A binder for this site on a methyl-accepting chemotaxis protein from Acidobacteriota has to cover a helical surface of mixed chemistry. Leucines and tyrosines lie among threonines and glycines, with charged side chains close by. Burying the nonpolar groups is favourable, but each polar group covered along with them gives up water and may need a new partner.

The target sequence was: MLLTFSASAQTRTRRTSAPQKRRTTSKQSSRLDATRFNAQRLEIAGLSKDLTRFLYLYGRLSKDLELTGAQAESADAANKTKSGLVDSVHAMRDRLDQLESHFRFAQGLEHQYQMLQGVSGRADEAAQSVSSNQYDRAGRILLDIATQLTDVLLEMQ

The starting design, a minibinder of 63 residues, was: VFFFLESAGASEEEEMEELILSVLLSFLAQLINPDGSTKSRKKIQEEFKRMLQEFFEWRARQR

Backbone model:
Amino acid sequence: MLLTFSASAQTRTRRTSAPQKRRTTSKQSSRLDATRFNAQRLEIAGLSKDLTRFLYLYGRLSKDLELTGAQAESADAANKTKSGLVDSVHAMRDRLDQLESHFRFAQGLEHQYQMLQGVSGRADEAAQSVSSNQYDRAGRILLDIATQLTDVLLEMQ
Amino acid sequence: VFFFLESAGASEEEEMEELILSVLLSFLAQLINPDGSTKSRKKIQEEFKRMLQEFFEWRARQR
């Protein structure tokens, strides 16, 4: 025993278990998939919450822009507000693009990715609509994005 | 909920909007952290969708 010896044979046994890469990978991959599933569920949930809060703010600010957008004396203030809304929609688009990417490369989320596809492109359309003073159209697109996110959430029990 | 939106005055309008947002966020919280069946979550999602759309239609009618 002092014969450190037999450690080699046990090492061979451990080495026979070393091809566990396939089994360990399969088992560990399943745990990693579950962990990633939960991470993406929390991410889309957080984004849904933030988008819902943005829609509240958007509804108020876009209404103000519609009511004052033709007034010459307030043009600079209206343009700054409009630019801020466009920037905010672009920031949301960037987060949605990240979300699409995270879902695209997460194993086990192929169906949910199919449901999510194109959401960042729709956000870009919303930003273009704000830039063109089509505030109701942009608001409707953002609303559709929010409901699309909850459709995905429903499939992620 | 639909009738809430139409009865509000100016300052009450802002209180109503904050209440609606609070309810929408409450629906999302229930959807995110379900404590019921899949049928219950689908019902909560449908209520969220409906209330969100009603909010935007109400906003469009404000002059």

All structures and binding outcomes described here were computed rather than measured. In the starting model, the binder's second helix laid Leu21, Leu24, Leu25 and Leu28 around target Thr52, while its third helix ran along target Leu143, Thr147, Thr150 and Leu154. Each round introduced mutations into the best design so far, termed the current lead.

Round 1 combined R41K, F48Y and F56Y in the third helix, and the predicted hold on the target became far tighter. Binder Lys41 remained near the like charge of target Arg41 but gained a hydrogen bond to target Gln157. Binder Tyr48 preserved the packing against target Thr150, and its added hydroxyl allowed a hydrogen bond to target Thr52. The ring at binder position 56 stayed on target Gly139 and Leu143, exchanging Leu55 and Tyr58 for Arg140. Tyrosine plausibly suited this partly polar surface, although no single mutation could be credited. All three were carried forward.

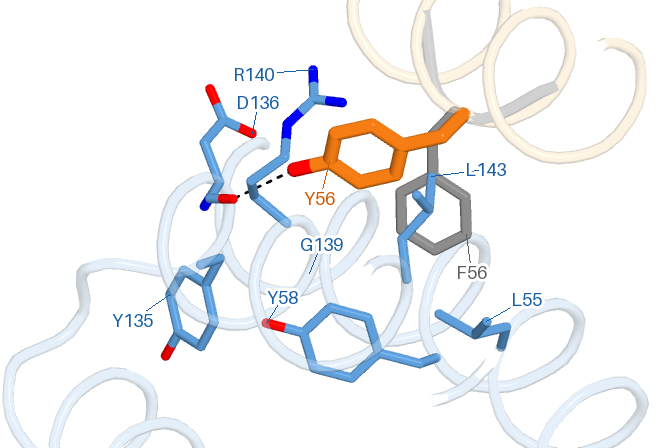
F56Y is shown with the old side chain in gray, the new one in orange and target residues, including Leu55, Tyr58, Gly139, Arg140 and Leu143, in blue. Here and below, any dashes link polar atoms that lie close in one sampled model; some don't hold up in repeat predictions, and the text doesn't count them.

When round 2 introduced L31Q, Y48N and E57D, the current lead was predicted to remain much the better binder. In the lead, Leu31 of the second helix rested on target Thr150 and hydrogen-bonded through its backbone to target Arg41. Binder Tyr48 spanned target Thr52 and Thr150, whereas Glu57, also in the third helix, only grazed target Arg140. The variant could not be placed reliably, so its contacts were unknown. Loss of nonpolar bulk near target Thr150 was a likely cause, but the mutations could not be separated.

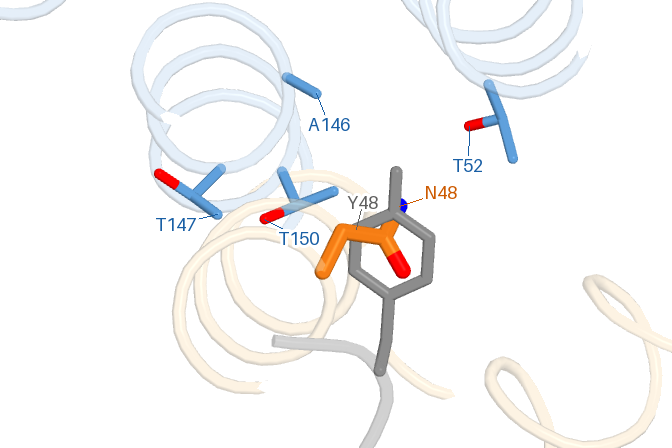
Y48N is laid onto the earlier design's pose, beside target Thr52, Ala146, Thr147 and Thr150.

For Y48A alone, in round 3, the predicted outcome was a large loss of affinity. Alanine removed both the ring that covered target Thr150 and the hydroxyl that reached target Thr52, and no dependable binding arrangement emerged. The interface appeared to need a large side chain between these threonines, and the binder kept Tyr48.

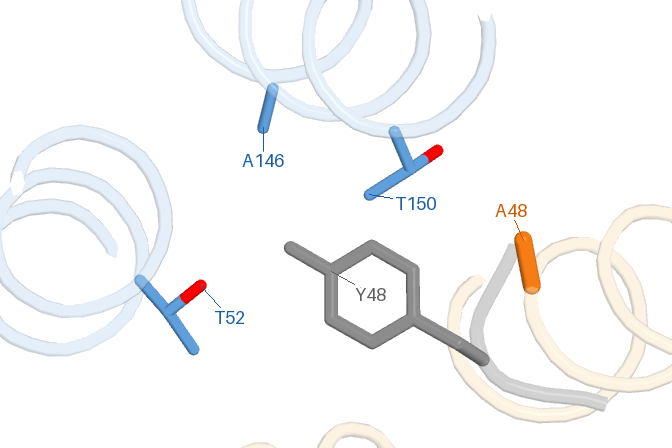
Y48A is laid onto the earlier design's pose, beside target Thr52, Ala146 and Thr150.

In round 4, L31V made predicted binding far weaker. The binder's leucine had lain against target Thr150, whereas the valine variant had no well-defined position on the target. Valine is also nonpolar, but it is shorter and branches next to the backbone, which helices tolerate less well. Hydrophobicity alone therefore seemed insufficient without leucine's reach or shape, and the mutation was discarded.

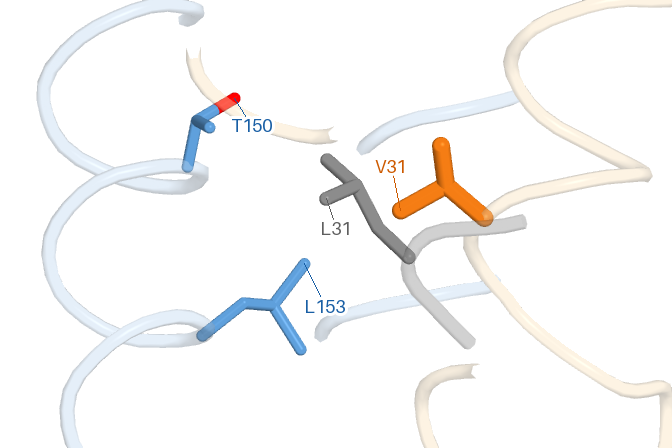
L31V is shown with target Thr150 and Leu153.

The change in round 5 was R59Q, late in the third helix, and the modelled hold became tighter. The binder's arginine had rested on target Gly59 and hydrogen-bonded to its backbone. Glutamine kept the packing but bonded to the backbone of target Tyr56 instead. Elsewhere, binder Ile32 traded contact with target Lys49 for Leu153, and binder Gln45 lost its packing on target Leu154. A shorter, neutral side chain may have sat more comfortably near the target's positive Arg60 and Lys63. The variant became the current lead.

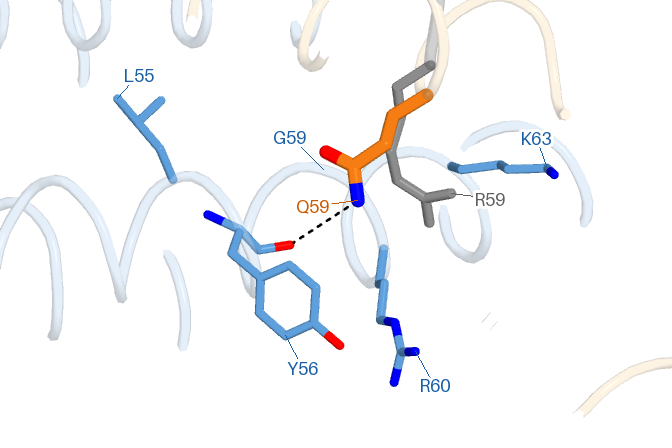
R59Q is shown with target Leu55, Tyr56, Gly59, Arg60 and Lys63.

With the neighbouring mutation A60Q, in round 6, the current lead was predicted to be outperformed. Alanine had made no lasting contact. Binder Gln60 hydrogen-bonded to the backbone of target Gly59, and its own backbone bonded to target Lys63. Glycine leaves the main chain accessible, which probably favoured a polar side chain long enough to reach it. The gain came even though binder Ile32 left target Leu153 and binder Tyr56 lost a bond to the backbone of target Asp136. The mutation was retained.

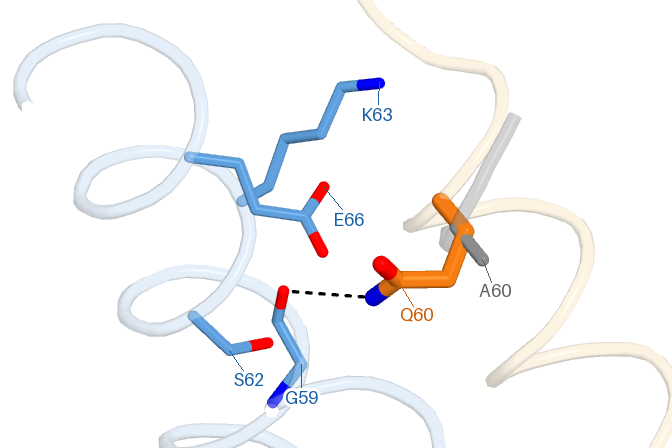
A60Q is shown with target Gly59, Ser62, Lys63 and Glu66.

For E14L, in round 7, the prediction was essentially no change in affinity. Glu14, in the binder's second helix, had paired with target Arg60 in the starting model but had no persistent partner in this lead. Leucine only brushed target Tyr56 and Arg60, apparently burying too little surface to matter. A new hydrogen bond from the backbone of binder Gln62 to target Lys63 brought no evident benefit, and the lead was unchanged.

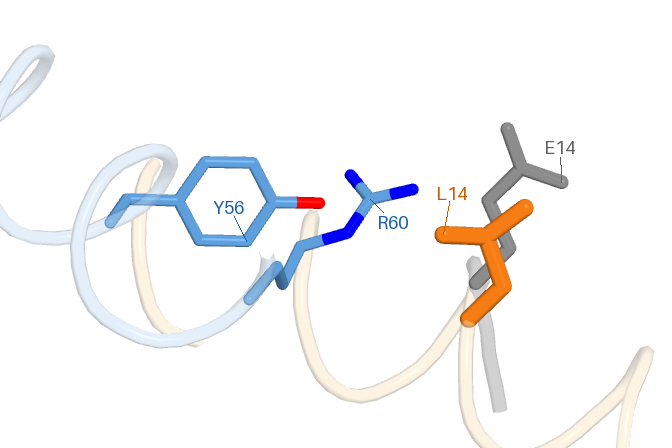
E14L is shown with target Tyr56 and Arg60.

In round 8, Y56E made computed binding much weaker. Binder Tyr56 had packed against target Tyr58, Gly59, Gly139 and Leu143 while hydrogen-bonding to target Asp136. The variant yielded no trustworthy complex, but glutamate would have removed the aromatic surface and brought a negative charge near that aspartate. Either effect could have contributed, and tyrosine stayed.

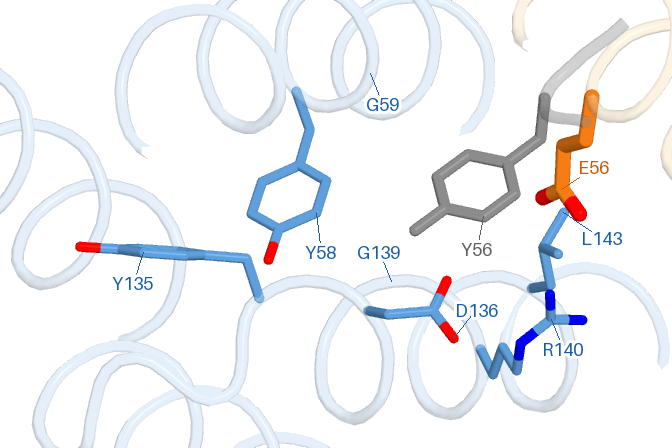
Y56E is laid onto the earlier design's pose, among target Tyr58, Gly59, Asp136, Gly139 and Leu143.

Round 9 introduced Q60R, and the predicted hold was neither appreciably tighter nor looser. Binder position 60 gave up its hydrogen bonds to target Gly59 and Lys63 for packing and a salt bridge with target Asp136. Binder Glu14 paired again with target Arg60, while binder Tyr56 regained the backbone of target Asp136 and lost contact with target Leu143. These exchanges seemed to cancel, suggesting that either long polar residue could serve. The lead kept glutamine.

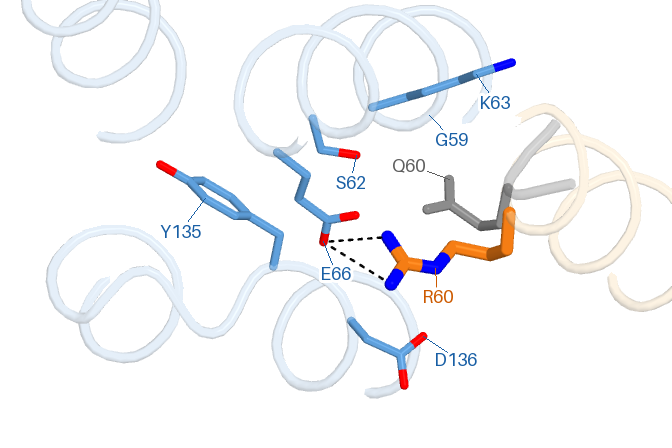
Q60R is shown with target Gly59, Ser62, Lys63, Tyr135 and Asp136.

Once G36V was made in round 10, the variant was expected to bind better than the current lead. Position 36 lay in the loop between the binder's second and third helices, and neither residue there touched the target consistently. Elsewhere, binder Leu31 and Ile32 gained packing on target Leu153, as did binder Gln45 on target Leu154. The backbones of binder Ile32 and Gln60 lost their bonds to target Arg41 and Lys63, respectively. No direct contact explained the gain, although valine may have restricted the loop and adjusted how the helices sat. It was carried forward.

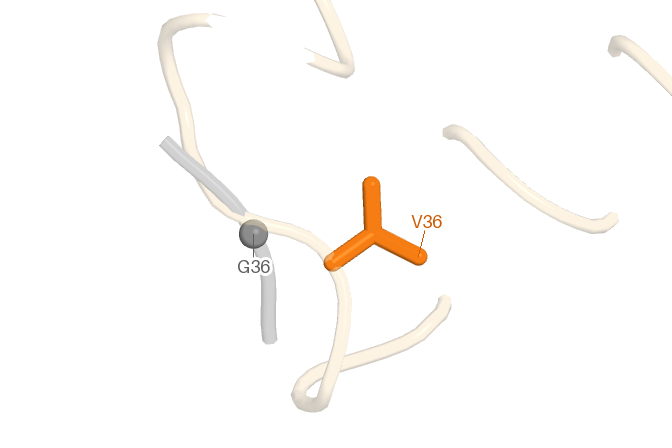
G36V is shown with no target residue close enough to be drawn.

For E17W with Y56R, in round 11, the predicted outcome was a loss of affinity. In the binder's second helix, Trp17 kept the glutamate's contact with target Tyr56 and extended to target Arg60. Binder Arg56 still lay on target Gly139 and Leu143, but lacked the tyrosine's hydrogen bonds to target Asp136 and its packing on target Arg140. Binder Glu57 also lost its salt bridge to that arginine, while the backbone of binder Ile32 recovered its bond to target Arg41. Losing the ring at position 56 was a plausible cause, consistent with round 8, but the tryptophan's effect was not isolated. Neither mutation was kept.

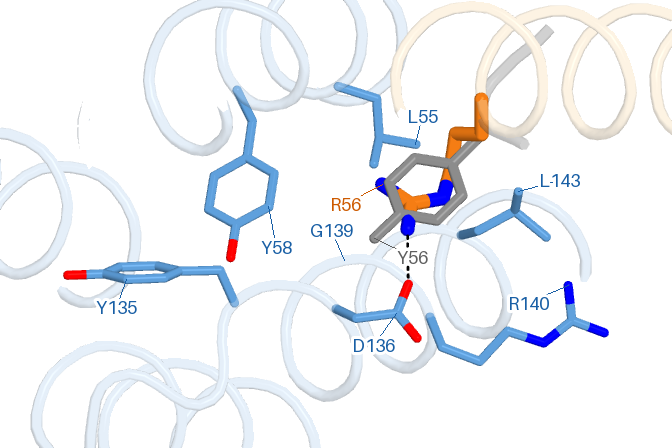
Y56R is shown with target Tyr58, Asp136, Gly139, Arg140 and Leu143.

In round 12, L21I, K41R and L52I together made little difference to predicted binding. In the second helix, binder Ile21 retained target Tyr56 but lost the leucine's contacts with target Thr52 and Arg53. In the third, binder Ile52 still covered target Leu55 and Leu143, and binder Arg41 engaged target Gln157 as lysine had. Binder Glu17 gained a hydrogen bond to target Tyr56. These conservative mutations seemed tolerable as a set, but were not adopted.

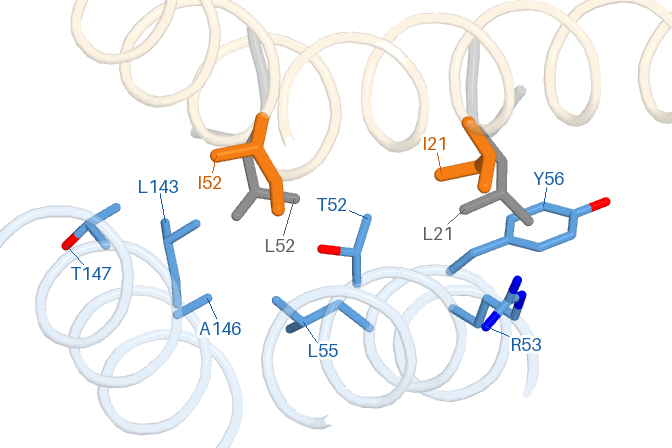
L52I and L21I are shown with target Thr52, Arg53, Leu55, Tyr56 and Leu143.

Round 13 paired A29D with Q59L, and the modelled hold tightened. Ala29, in the binder's second helix, had lacked a regular partner, whereas aspartate formed a salt bridge with target Lys49. Binder Leu59 gave up the glutamine's bond to the target backbone and packed against target Tyr56 as well as Gly59. Hydrogen bonds also appeared from binder Glu17 to target Tyr56, and from binder Gln60 to target Ser62 and, through its backbone, Lys63. Charge pairing, nonpolar burial or both could have accounted for the gain, and both mutations entered the current lead.

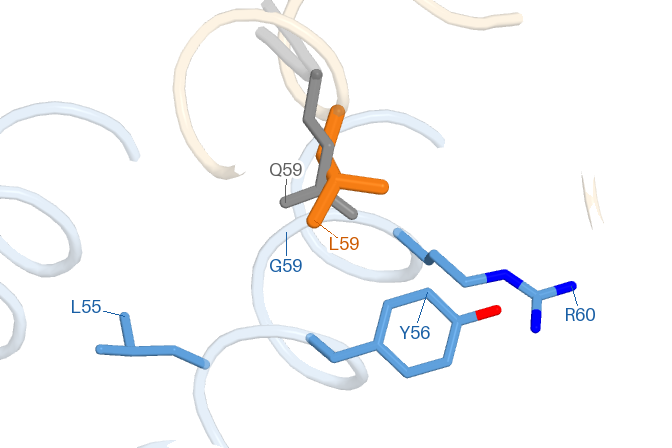
Q59L is shown with target Leu55, Tyr56, Gly59 and Arg60.

With E57M, in round 14, the current lead was predicted to be roughly matched. Binder Glu57 had formed a salt bridge with target Arg140, which methionine scarcely reached, while binder Tyr56 gained contact with target Leu55. The ion pair may have been worth little, as is common where water competes, or the new packing may have compensated. Glutamate remained.

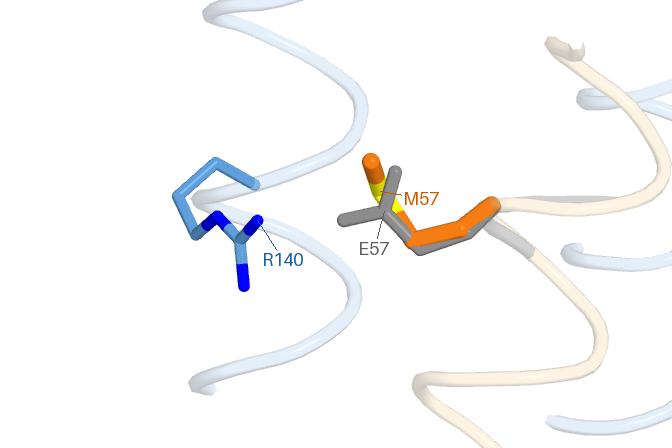
E57M is shown with target Arg140.

For Q45M, in round 15, the computed affinity was about the same. In the binder's third helix, Gln45 had hydrogen-bonded to target Asp151 and to both the side chain and backbone of target Thr150. Methionine lost these bonds but preserved the packing on target Thr150 and Leu154, and binder Tyr56 lost contact with target Tyr58. The hydrogen bonds perhaps did little more than repay the cost of removing water from the amide. The mutation was not taken up.

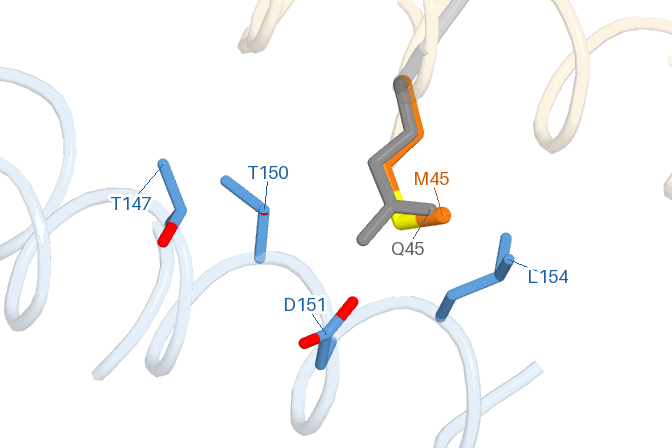
Q45M is shown with target Thr147, Thr150, Asp151 and Leu154.

In round 16, E14L again made predicted binding no different to any notable degree. This time binder Glu14 had held a salt bridge with target Arg60, yet replacing it with a leucine that merely skimmed target Tyr56 and Arg60 carried no apparent cost. That ion pair therefore seemed dispensable, and the current lead stood.

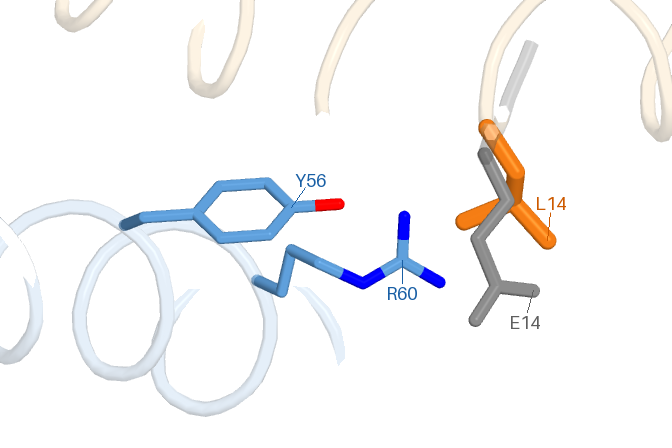
E14L is shown beside target Tyr56 and Arg60.

The best design overall came from round 13 and carried A29D, G36V, R41K, F48Y, F56Y, R59L and A60Q. It was predicted to bind far better than the starting design, with a confidently modelled interface.

Its sequence was: VFFFLESAGASEEEEMEELILSVLLSFLDQLINPDVSTKSKKKIQEEYKRMLQEFYEWLQRQR

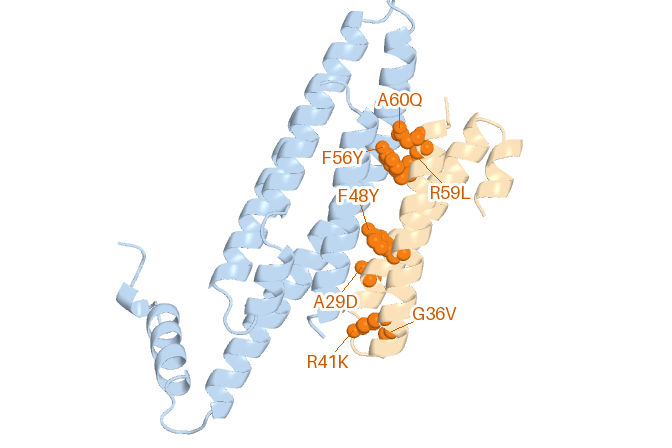
The whole final complex is shown with the target in pale blue, the binder in pale orange and the side chains that differ from the start as orange spheres.

Taken together, the predictions favoured a binder anchored by leucine at position 31 against target Thr150 and Leu153, tyrosine at 48 between target Thr52 and Thr150, and tyrosine at 56 over target Gly139 and Arg140. Nonpolar side chains at binder positions 21, 24, 25, 28 and 52 completed the modelled core, although none was tested alone. Around it, the predictions preferred a neutral residue at 59, a long polar one at 60 and valine over glycine in the loop at 36, with aspartate at 29 a possible aid opposite target Lys49. The polar contacts of binder positions 14, 45 and 57 could each be given up at little predicted cost. The changes to avoid were shortening Leu31 to valine, stripping the ring from Tyr48 and replacing the binder's Tyr56 with a charged residue, most clearly glutamate.